Engineer: The site on this Streptococcus 6-phosphogluconolactonase mixes exposed aromatic rings with acidic and basic side chains. How does an antibody Fv cover the rings without stranding a charge?

Target: MSQLLTFDISKRTFSSITLEHSSPSAIYPLKDKNLLFIEHTDYQFSPISFTIYNAETGEQVFHSLKELNPRPHYLEHVHQMDNRRLMIIFSDTLIIYDLQTKKITNKTSLSEDYVSGIWVNP

Starting Fv: VH: QVQLQQSGGGLVQPGGSMKIFCAASGFTFSDYFMDWVRQSPEKGLEWVAEIRNEEFDYETYYAESVKGRFTITRDDSKSRMSLQMNSLRAEDTGIYYCSGGLGQKIYWGQGTTVTVSS VL: DIQLTQTPLSLPVSLGDQASISCRSSQSLLRGNGNNYLHWYLQKPGQSPKLLIYKASNRYSGVPDRFSGSGSGTDFTLKISSVEAEDLGVYFCSQTYSDRTFGGGTKLEIK

Backbone model:
């Protein structure tokens, strides 16, 4: 069982939240300040799953990456596109995640030319 | 107390076969991914194979140098992982370590020596 | 296949010295998430390797703060601010940017 340590800047207090799934490795804030993307990894620090945590509601939504083929070795990028969609790149695989339905809606393999760099237009 | 206890190993002729074992205690073995890493003077440390847990369908992965010759397996009811090594070559000689974990929890066995020599 | 080259191969020190060990990768280990997938291990005589530093600069649980990792991209450094007897052994870098590989090792030994 893993803990997420949180700090409330205005109250200057710490608290902890028990994560339902083990092996959190990295935390990525999203455009929505109430949302955190939590990467879960194996012991080689390759992603195996992720959790979307809503700090306002306390909701944790878990997603396994076991269906990705080939398996990812790294999380390349996570970006909240709008109020509803996340773009997430695991190694050479781009996925679109729907925050409302809590499902992956698209999966795309990236080409060799595309992998030379990632540019996200604001 | 967490422990990965290894057994098996020894001398084998080229072309031969050998099976080595890793037994876990002090943690919930079935939750963890496991792998084998070997060490030789010539190549240093070299990852060999990985086996995932039941949630990940016990998927296996192999280094290219051992694909088709080595088979990693696990028995969660016995808290044990095994490596079957067939068609052994001199370059497979080394100390074989089991290791395993999930996230930042990482454990290693003590190592067992496999020597492939005429 | 990502090759890791460590220097020096042997680093003789006196106890209390600062030690610095270099690892160079054949390609960048930095991802768009800001992480470098380069890790450091110590193998003491007769023991298995033990993780010291993960993702270039993060100390593993129980590792003393005299150990620090730095670097990004292709060049990485492990520093020991004041070498103690228990720090002697062989240091390896390892990458998990792709299928795991290891550096050749650096032996830290007494002058």
């Amino acid at each position: 069982m893993s803990q997420l340590l949180t700090f409330d800047i205005s109250k200057r207090t710490f608290s902890s939240i028990t994560l339902e799934h083990s092996s959190p490795s990295a935390i990525y804030p999203l455009k929505d300040k109430n949302l955190l993307f939590i990467e879960h990894t194996d012991y080689q620090f390759s992603p195996i799953s992720f959790t979307i945590y809503n700090a306002e509601t306390g909701e944790q939504v878990f997603h396994s990456l076991k269906e990705l083929n080939p398996r990812p070795h790294y999380l390349e990028h996570v970006h909240q596109m709008d109020n509803r969609r996340l773009m997430i790149i695991f190694s050479d695989t781009l996925i679109i995640y729907d925050l409302q339905t809590k499902k992956i809606t698209n999966k795309t393999s990236l080409s060799e030319d595309y992998v030379s760099g990632i540019w996200v237009n604001p | 107390q967490v422990q990965l206890q290894q057994s098996g190993g020894g001398l084998v002729q080229p072309g031969g076969s050998m099976k080595i074992f890793c037994a876990a205690s002090g943690f919930t073995f079935s939750d963890y991914f496991m792998d084998w890493v070997r060490q030789s003077p010539e190549k240093g440390l070299e990852w060999v194979a990985e086996i995932r847990n039941e949630e990940f369908d016990y998927e296996t992965y192999y280094a290219e140098s051992v694909k088709g010759r080595f088979t990693i397996t696990r028995d969660d009811s016995k808290s044990r992982m095994s490596l079957q090594m067939n068609s052994l070559r001199a370059e497979d000689t080394g100390i074989y370590y089991c290791s395993g974990g999930l996230g930042q929890k990482i454990y290693w066995g003590q190592g067992t020596t496999v020597t492939v020599s005429s | 296949d990502i090759q890791l080259t460590q220097t020096p191969l042997s680093l003789p020190v006196s106890l209390g010295d600062q030690a610095s060990i270099s690892c160079r990768s054949s390609q960048s280990l930095l991802r768009g998430n800001g992480n470098n997938y380069l890790h450091w291990y110590l193998q003491k005589p007769g023991q298995s390797p033990k993780l010291l530093i993960y993702k270039a600069s993060n100390r593993y649980s129980g590792v003393p703060d005299r150990f620090s990792g730095s670097g990004s991209g292709t060049d990485f450094t492990l520093k020991i601010s004041s070498v103690e007897a228990e720090d002697l052994g062989v240091y390896f870098c390892s990458q998990t940017y792709s299928d795991r590989t290891f550096g050749g090792g650096t032996k830290l030994e007494i002058k």

Analyst: Every structure and binding outcome here is computed, not measured. Numbering runs sequentially along each chain. Antibody residues carry VH or VL, and all others belong to the target. Each candidate is compared with the reference, the best design so far.

Engineer: Take VH F56→Y with VL S98→K. VH F56, in CDR-H2, rests on I48 and K66, while VL S98, in CDR-L3, grazes H73. What is the predicted effect on binding?

Analyst: Improvement. This candidate becomes the reference. The tyrosine keeps both contacts, adds S64 and hydrogen-bonds to the I48 backbone, while the lysine only grazes H73. A ring with a polar tip plausibly suits this partly polar patch, though either mutation could contribute.

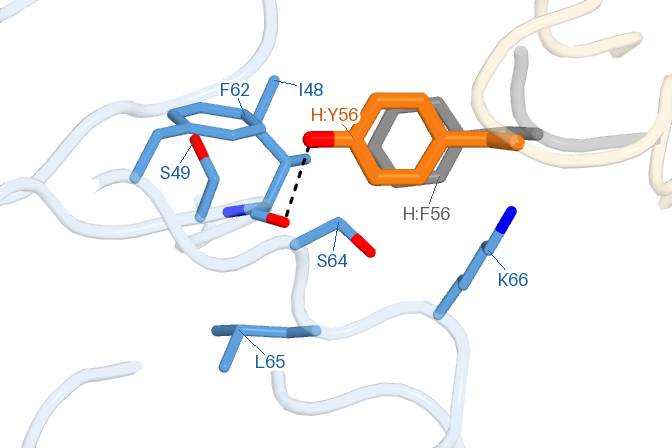
VH F56→Y beside target I48, S64 and K66, with the old side chain gray, the new one orange and target residues blue. These views use one predicted model apiece and draw its polar contacts as dashes; the text counts only contacts that most of the models share.

Engineer: VH F33, in CDR-H1, lies against D42, Y43 and I48. VL T96, in CDR-L3, touches Q44 and hydrogen-bonds to its backbone. If I introduce VH F33→Y and VL T96→V, does predicted binding go down?

Analyst: Yes, it drops sharply, and no reliable binding pose emerges. Valine cannot make threonine's hydrogen bond, and the tyrosine hydroxyl may crowd its neighbors, but both explanations are guesses.

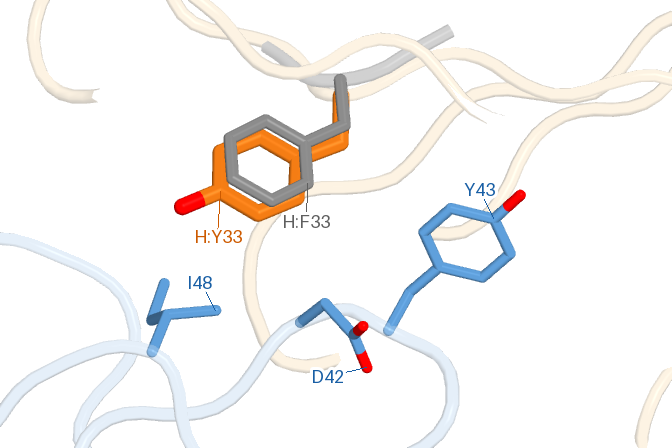
VH F33→Y with target D42, Y43 and I48.

Engineer: VH G103, in CDR-H3, makes a backbone hydrogen bond with T41, and VL H39, in CDR-L1, contacts F45. Good or bad for predicted binding: VH G103→L with VL H39→T?

Analyst: Neither, so the reference stays. The leucine only brushes P24 and T41 through Y43, and the threonine has no stable contact. New interactions elsewhere, including a VL R31 salt bridge to D92, may offset the losses.

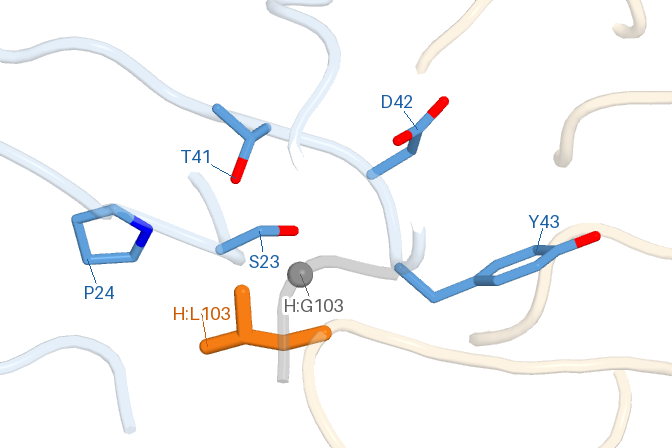
VH G103→L near target P24, T41, D42 and Y43.

Engineer: VH Y56 holds I48, S64 and K66, while VH G101, in CDR-H3, just reaches Y43. How is modelled binding affected by VH Y56→I with VH G101→A?

Analyst: Very negatively. The Fv has no dependable placement, so there are no contacts to interpret. Losing the ring and hydroxyl could matter, as could restricting a flexible glycine.

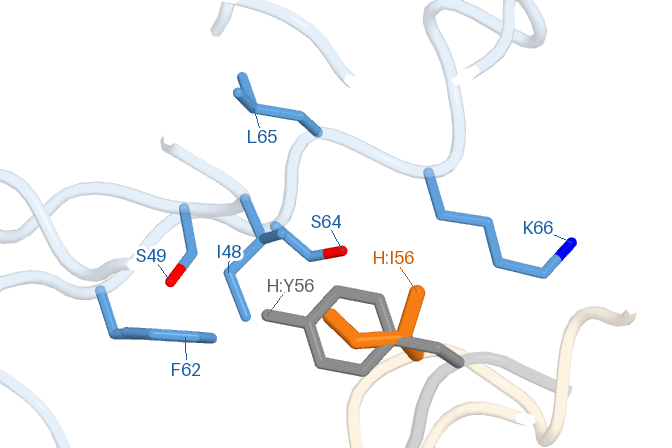
VH Y56→I with target I48, S64 and K66.

Engineer: VH E50, in CDR-H2, sits near the like-charged D42, touches Y43, hydrogen-bonds to Q44 and forms a salt bridge with R71. Does predicted binding rise after VH E50→L plus VH Y56→D, which replaces that same ring?

Analyst: No, it falls steeply. The leucine hardly reaches Y43, and the aspartate only skims the tyrosine's partners. Any relief from repulsion by D42 seems outweighed by losing the salt bridge and the aromatic packing.

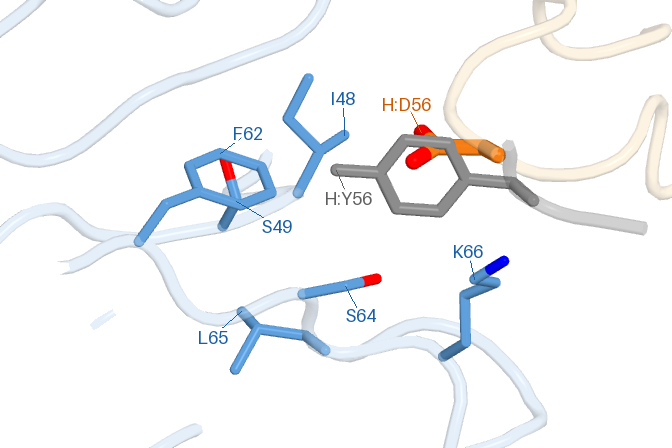
VH Y56→D near target I48, S64 and K66.

Engineer: VH N53, in CDR-H2, has no lasting target contact, and VL Y97, in CDR-L3, brushes H73. Give me a verdict on predicted binding after VH N53→T with VL Y97→V.

Analyst: Improvement. Both mutations enter the reference. The threonine still makes no steady contact, but the valine settles against Y74. Elsewhere, VH D35 gains a hydrogen bond to Q44 and VL N33 a backbone bond to E76. A smaller side chain may let CDR-L3 seat better, though an indirect threonine effect is possible.

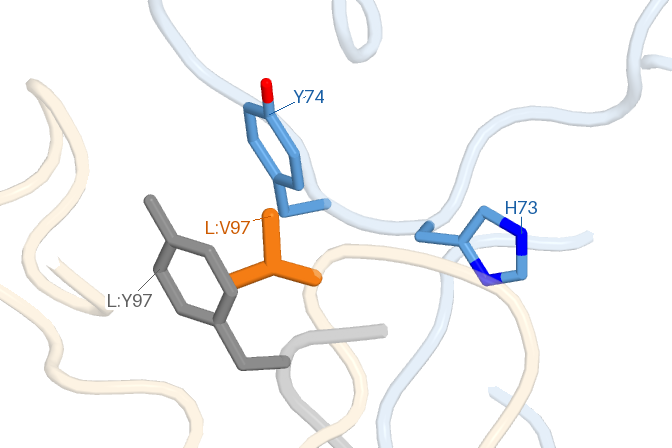
VL Y97→V beside target H73 and Y74.

Engineer: VH S99, in CDR-H3, grazes Y43. VL R31, in CDR-L1, hydrogen-bonds to Y74 and leans on Y74 and Y114. With VH S99→G and VL R31→S, is binding expected to go down?

Analyst: No, it holds steady, and the reference is unchanged. The glycine backbone hydrogen-bonds to Y43, and the new serine still touches Y74. The arginine's extra contacts appear replaceable in this pairing.

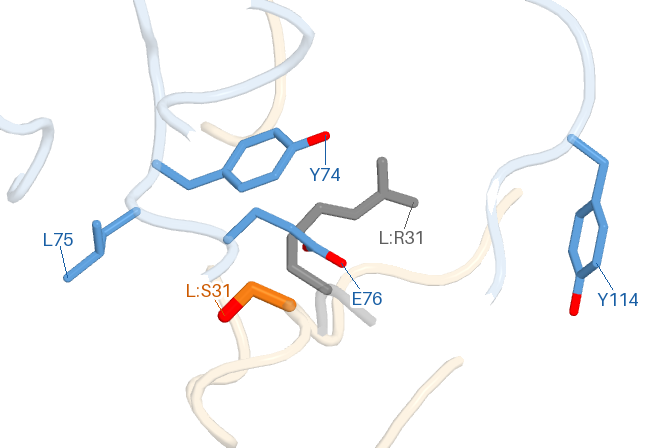
VL R31→S with target Y74 and Y114.

Engineer: VH I106, in CDR-H3, sits against Y43, and VL V97 against Y74. Are VH I106→F and VL V97→Y good or bad for modelled binding?

Analyst: Very bad. The phenylalanine retains Y43, but the tyrosine only skims H73 and Y74. The salt bridge from VL D99 to R71 disappears, along with the VH D35 bond to Q44 and the VL N33 backbone bond to E76. The added bulk may unseat neighboring residues.

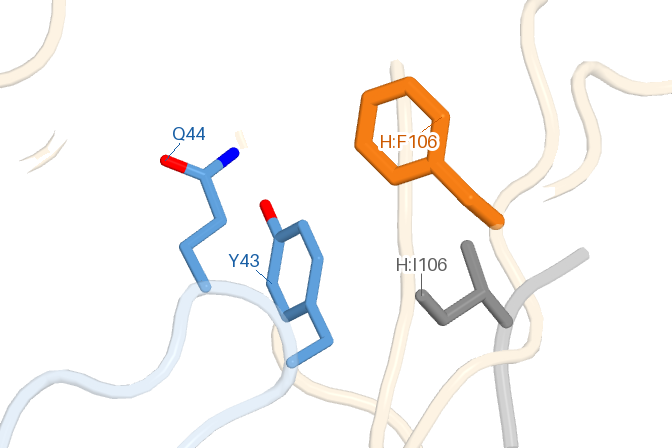
VH I106→F beside target Y43 and Q44.

Engineer: VH D35, in CDR-H1, touches Y43 and hydrogen-bonds to it and Q44. VH E50 pairs with R71, near D42. How do VH D35→L and VH E50→D affect predicted binding?

Analyst: They don't, really, and neither is kept. The leucine lies against Y43, while the shorter acid keeps R71 and bonds to Q44. That may compensate for the hydrogen bonds lost at VH 35.

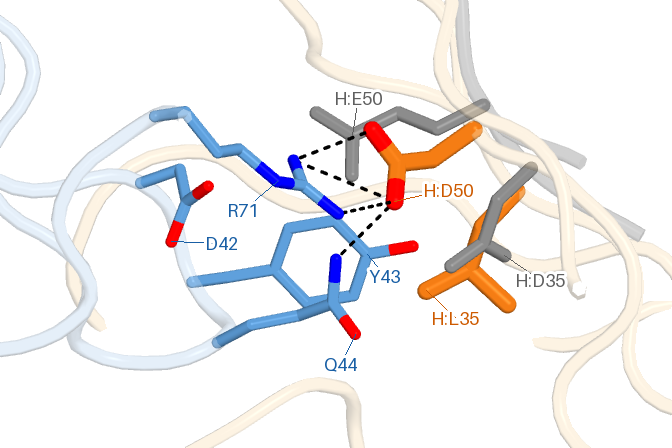
VH E50→D and VH D35→L with target D42, Y43, Q44 and R71.

Engineer: VH I106 contacts Y43, and VL G32, in CDR-L1, hydrogen-bonds to E76 through its backbone. Determine whether predicted binding rises after VH I106→E with VL G32→L.

Analyst: Yes, it rises, making this the reference. The glutamate still contacts Y43. The leucine keeps the backbone bond and spreads across E76, V115, S116, G117 and I118. Covering that partly hydrophobic surface is an appealing explanation, but the glutamate's share is unknown.

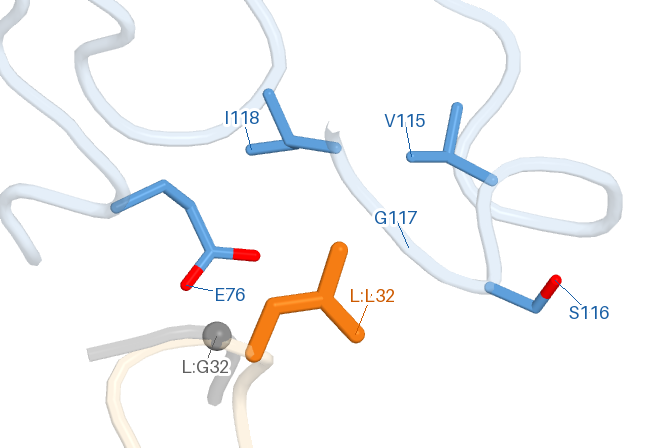
VL G32→L beside target E76 and V115 through I118.

Engineer: VH Y56 now covers I48, S49, F62 and S64 and hydrogen-bonds to S49. VL V97 only brushes H73 and Y74. What is your prediction for binding after VH Y56→F with VL V97→Y?

Analyst: Decline, and a large one. The phenylalanine keeps only I48, suggesting that the hydroxyl helps position the ring. The tyrosine grazes H73 and E112, and VL D99 loses its backbone bond to H73. Either reversal could be costly.

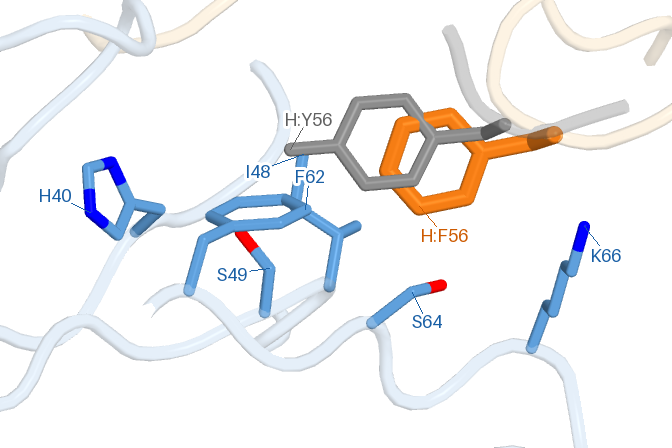
VH Y56→F with target I48, S49, F62 and S64.

Engineer: VH D35 hydrogen-bonds to Y43. VL N33, in CDR-L1, bonds to the L75 backbone and both touches and bonds to E76. If I introduce VH D35→M and VL N33→K, does modelled binding go down?

Analyst: Yes, it drops, so the reference stands. The methionine rests on Y43 and the lysine on Y28, L75 and E76, but the hydrogen bonds are gone and no salt bridge forms with E76. Since leucine was tolerated at VH 35, albeit with another partner, I tentatively suspect the asparagine's loss.

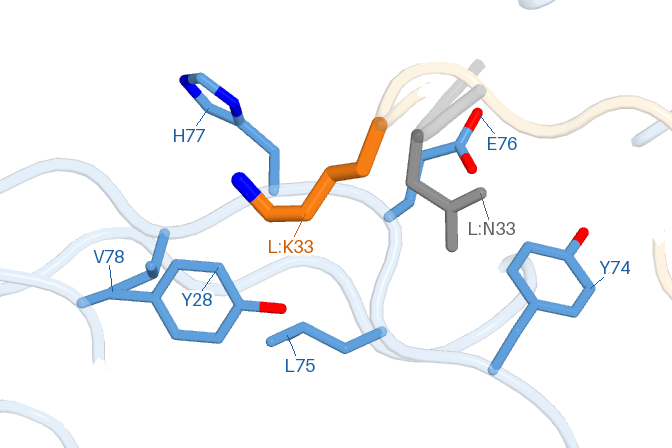
VL N33→K near target Y28, L75 and E76.

Engineer: VH F33 contacts D42, Y43 and I48, and VH G101 grazes Y43. Good or bad for predicted binding: VH F33→Y with VH G101→W?

Analyst: Bad, by a wide margin. The tryptophan reaches S23, D42 and Y43, while the tyrosine retains only I48. The large indole may be displacing VH 33 from the target loop.

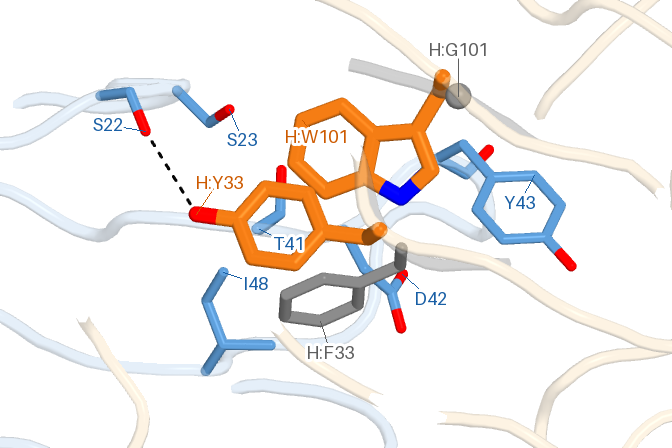
VH F33→Y and VH G101→W around target S23, D42, Y43 and I48.

Engineer: VH Y56 spans I48, S49, F62 and S64, while VL L32 covers E76 and V115 through I118. How does predicted binding respond to VH Y56→I with VL L32→D?

Analyst: Negatively. The isoleucine touches only I48. The aspartate keeps the backbone bond but gives up V115 through I118 and puts a negative charge beside E76. Reduced packing and repulsion probably both count.

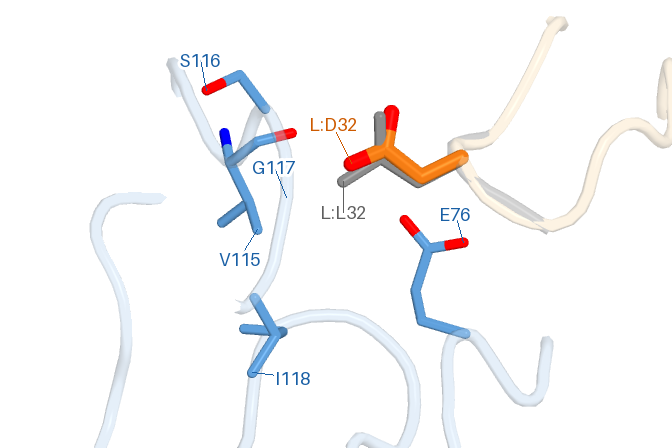
VL L32→D with target E76 and V115 through I118.

Engineer: VH D35 bonds to Y43, and VH R52, in CDR-H2, sits close to the like-charged R71. Does expected binding rise after VH D35→F with VH R52→T?

Analyst: No, it falls. The phenylalanine contacts Y43 and Q44, and the threonine makes no steady contact. VH F33 and VH S99 both lose their hold on Y43, so the new ring may disturb the arrangement there more than removing the repulsion helps.

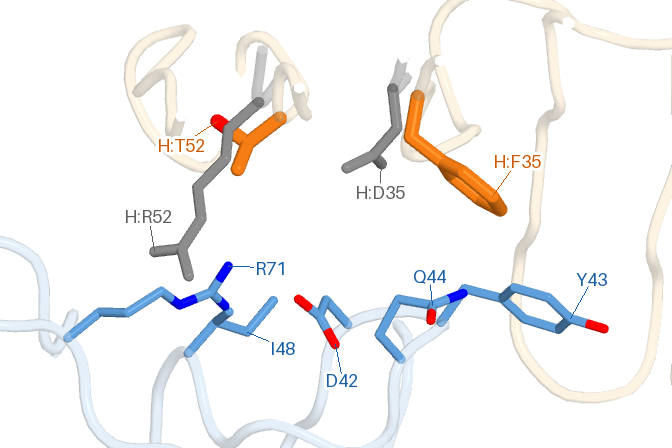
VH D35→F and VH R52→T near target Y43, Q44 and R71.

Engineer: VH G101 lightly touches Y43, as VL V97 does H73 and Y74. Sum up the predicted binding effect of VH G101→W with VL V97→Y.

Analyst: A steep decline. The tryptophan contacts D42, Y43 and F45, and the tyrosine Y74, but the pose shifts. VH E50 loses R71, VH D35 its Y43 bond and VH Y56 its S64 contact. The larger rings seem to gain contacts at the expense of established ones.

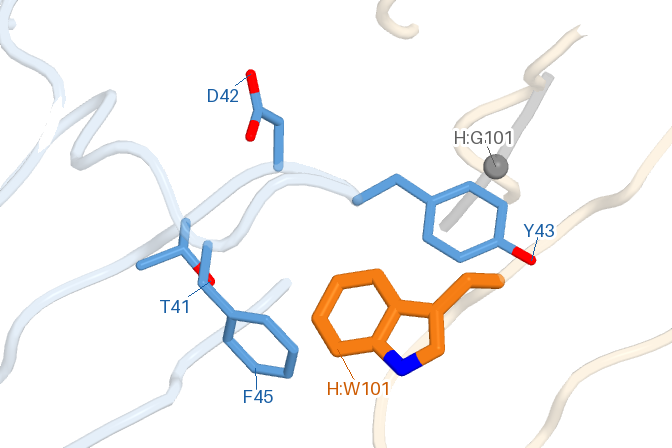
VH G101→W beside target D42, Y43 and F45.

Engineer: VL L32 lies across E76 and V115 through I118. VL R100, in CDR-L3, touches and hydrogen-bonds to Q44. With VL L32→K and VL R100→S, does predicted binding go down?

Analyst: Yes, drastically, with no trustworthy pose. Lysine might complement E76, but it also brings charge to a partly hydrophobic patch, and serine may be too short to reach Q44. Neither explanation can be singled out.

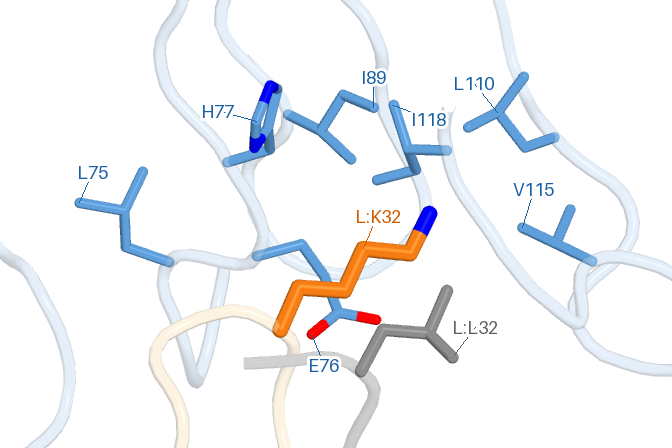
VL L32→K laid onto the reference pose, near target E76, V115 and I118.

Engineer: Which design comes out best overall?

Analyst: The one carrying VH N53→T, VH F56→Y, VH I106→E, VL G32→L, VL Y97→V and VL S98→K. It is predicted to bind far better than the starting Fv, with a confidently modelled interface in which VL K98 now forms a salt bridge with E112.

Final Fv: VH: QVQLQQSGGGLVQPGGSMKIFCAASGFTFSDYFMDWVRQSPEKGLEWVAEIRTEEYDYETYYAESVKGRFTITRDDSKSRMSLQMNSLRAEDTGIYYCSGGLGQKEYWGQGTTVTVSS VL: DIQLTQTPLSLPVSLGDQASISCRSSQSLLRLNGNNYLHWYLQKPGQSPKLLIYKASNRYSGVPDRFSGSGSGTDFTLKISSVEAEDLGVYFCSQTVKDRTFGGGTKLEIK

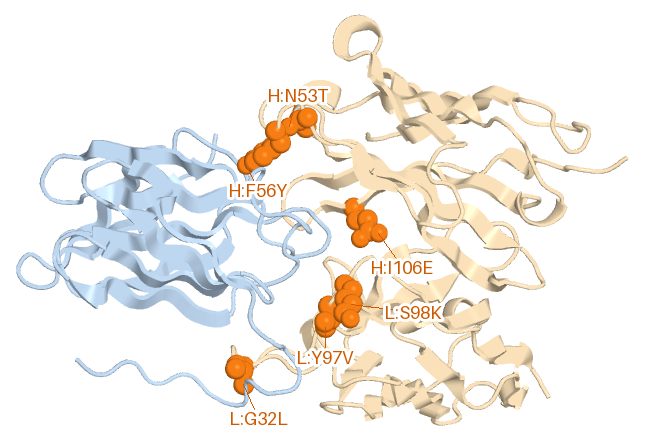
The whole final complex, with the target pale blue, the binder pale orange and the mutated side chains as orange spheres.

Engineer: So what does this target want from a binder?

Analyst: The predictions favor tyrosine at VH 56 for the I48, S49, F62 and S64 patch, leucine at VL 32 for V115 through I118, and phenylalanine at VH 33 against D42, Y43 and I48. Around that packing, they favor an acid at VH 50 and VL D99 facing R71, asparagine at VL 33 bonding to L75 and E76, and VL R100 reaching Q44. Compact residues, glycine at VH 101 and valine at VL 97, appear to leave room for those contacts.

They disfavor charge at VL 32, tyrosine at VH 33 or VL 97, and extra bulk at VH 101. Every mutation comes with a partner, so these preferences remain inferences. Together they favor covering new surface while preserving the hydrogen bonds and salt bridges already in place.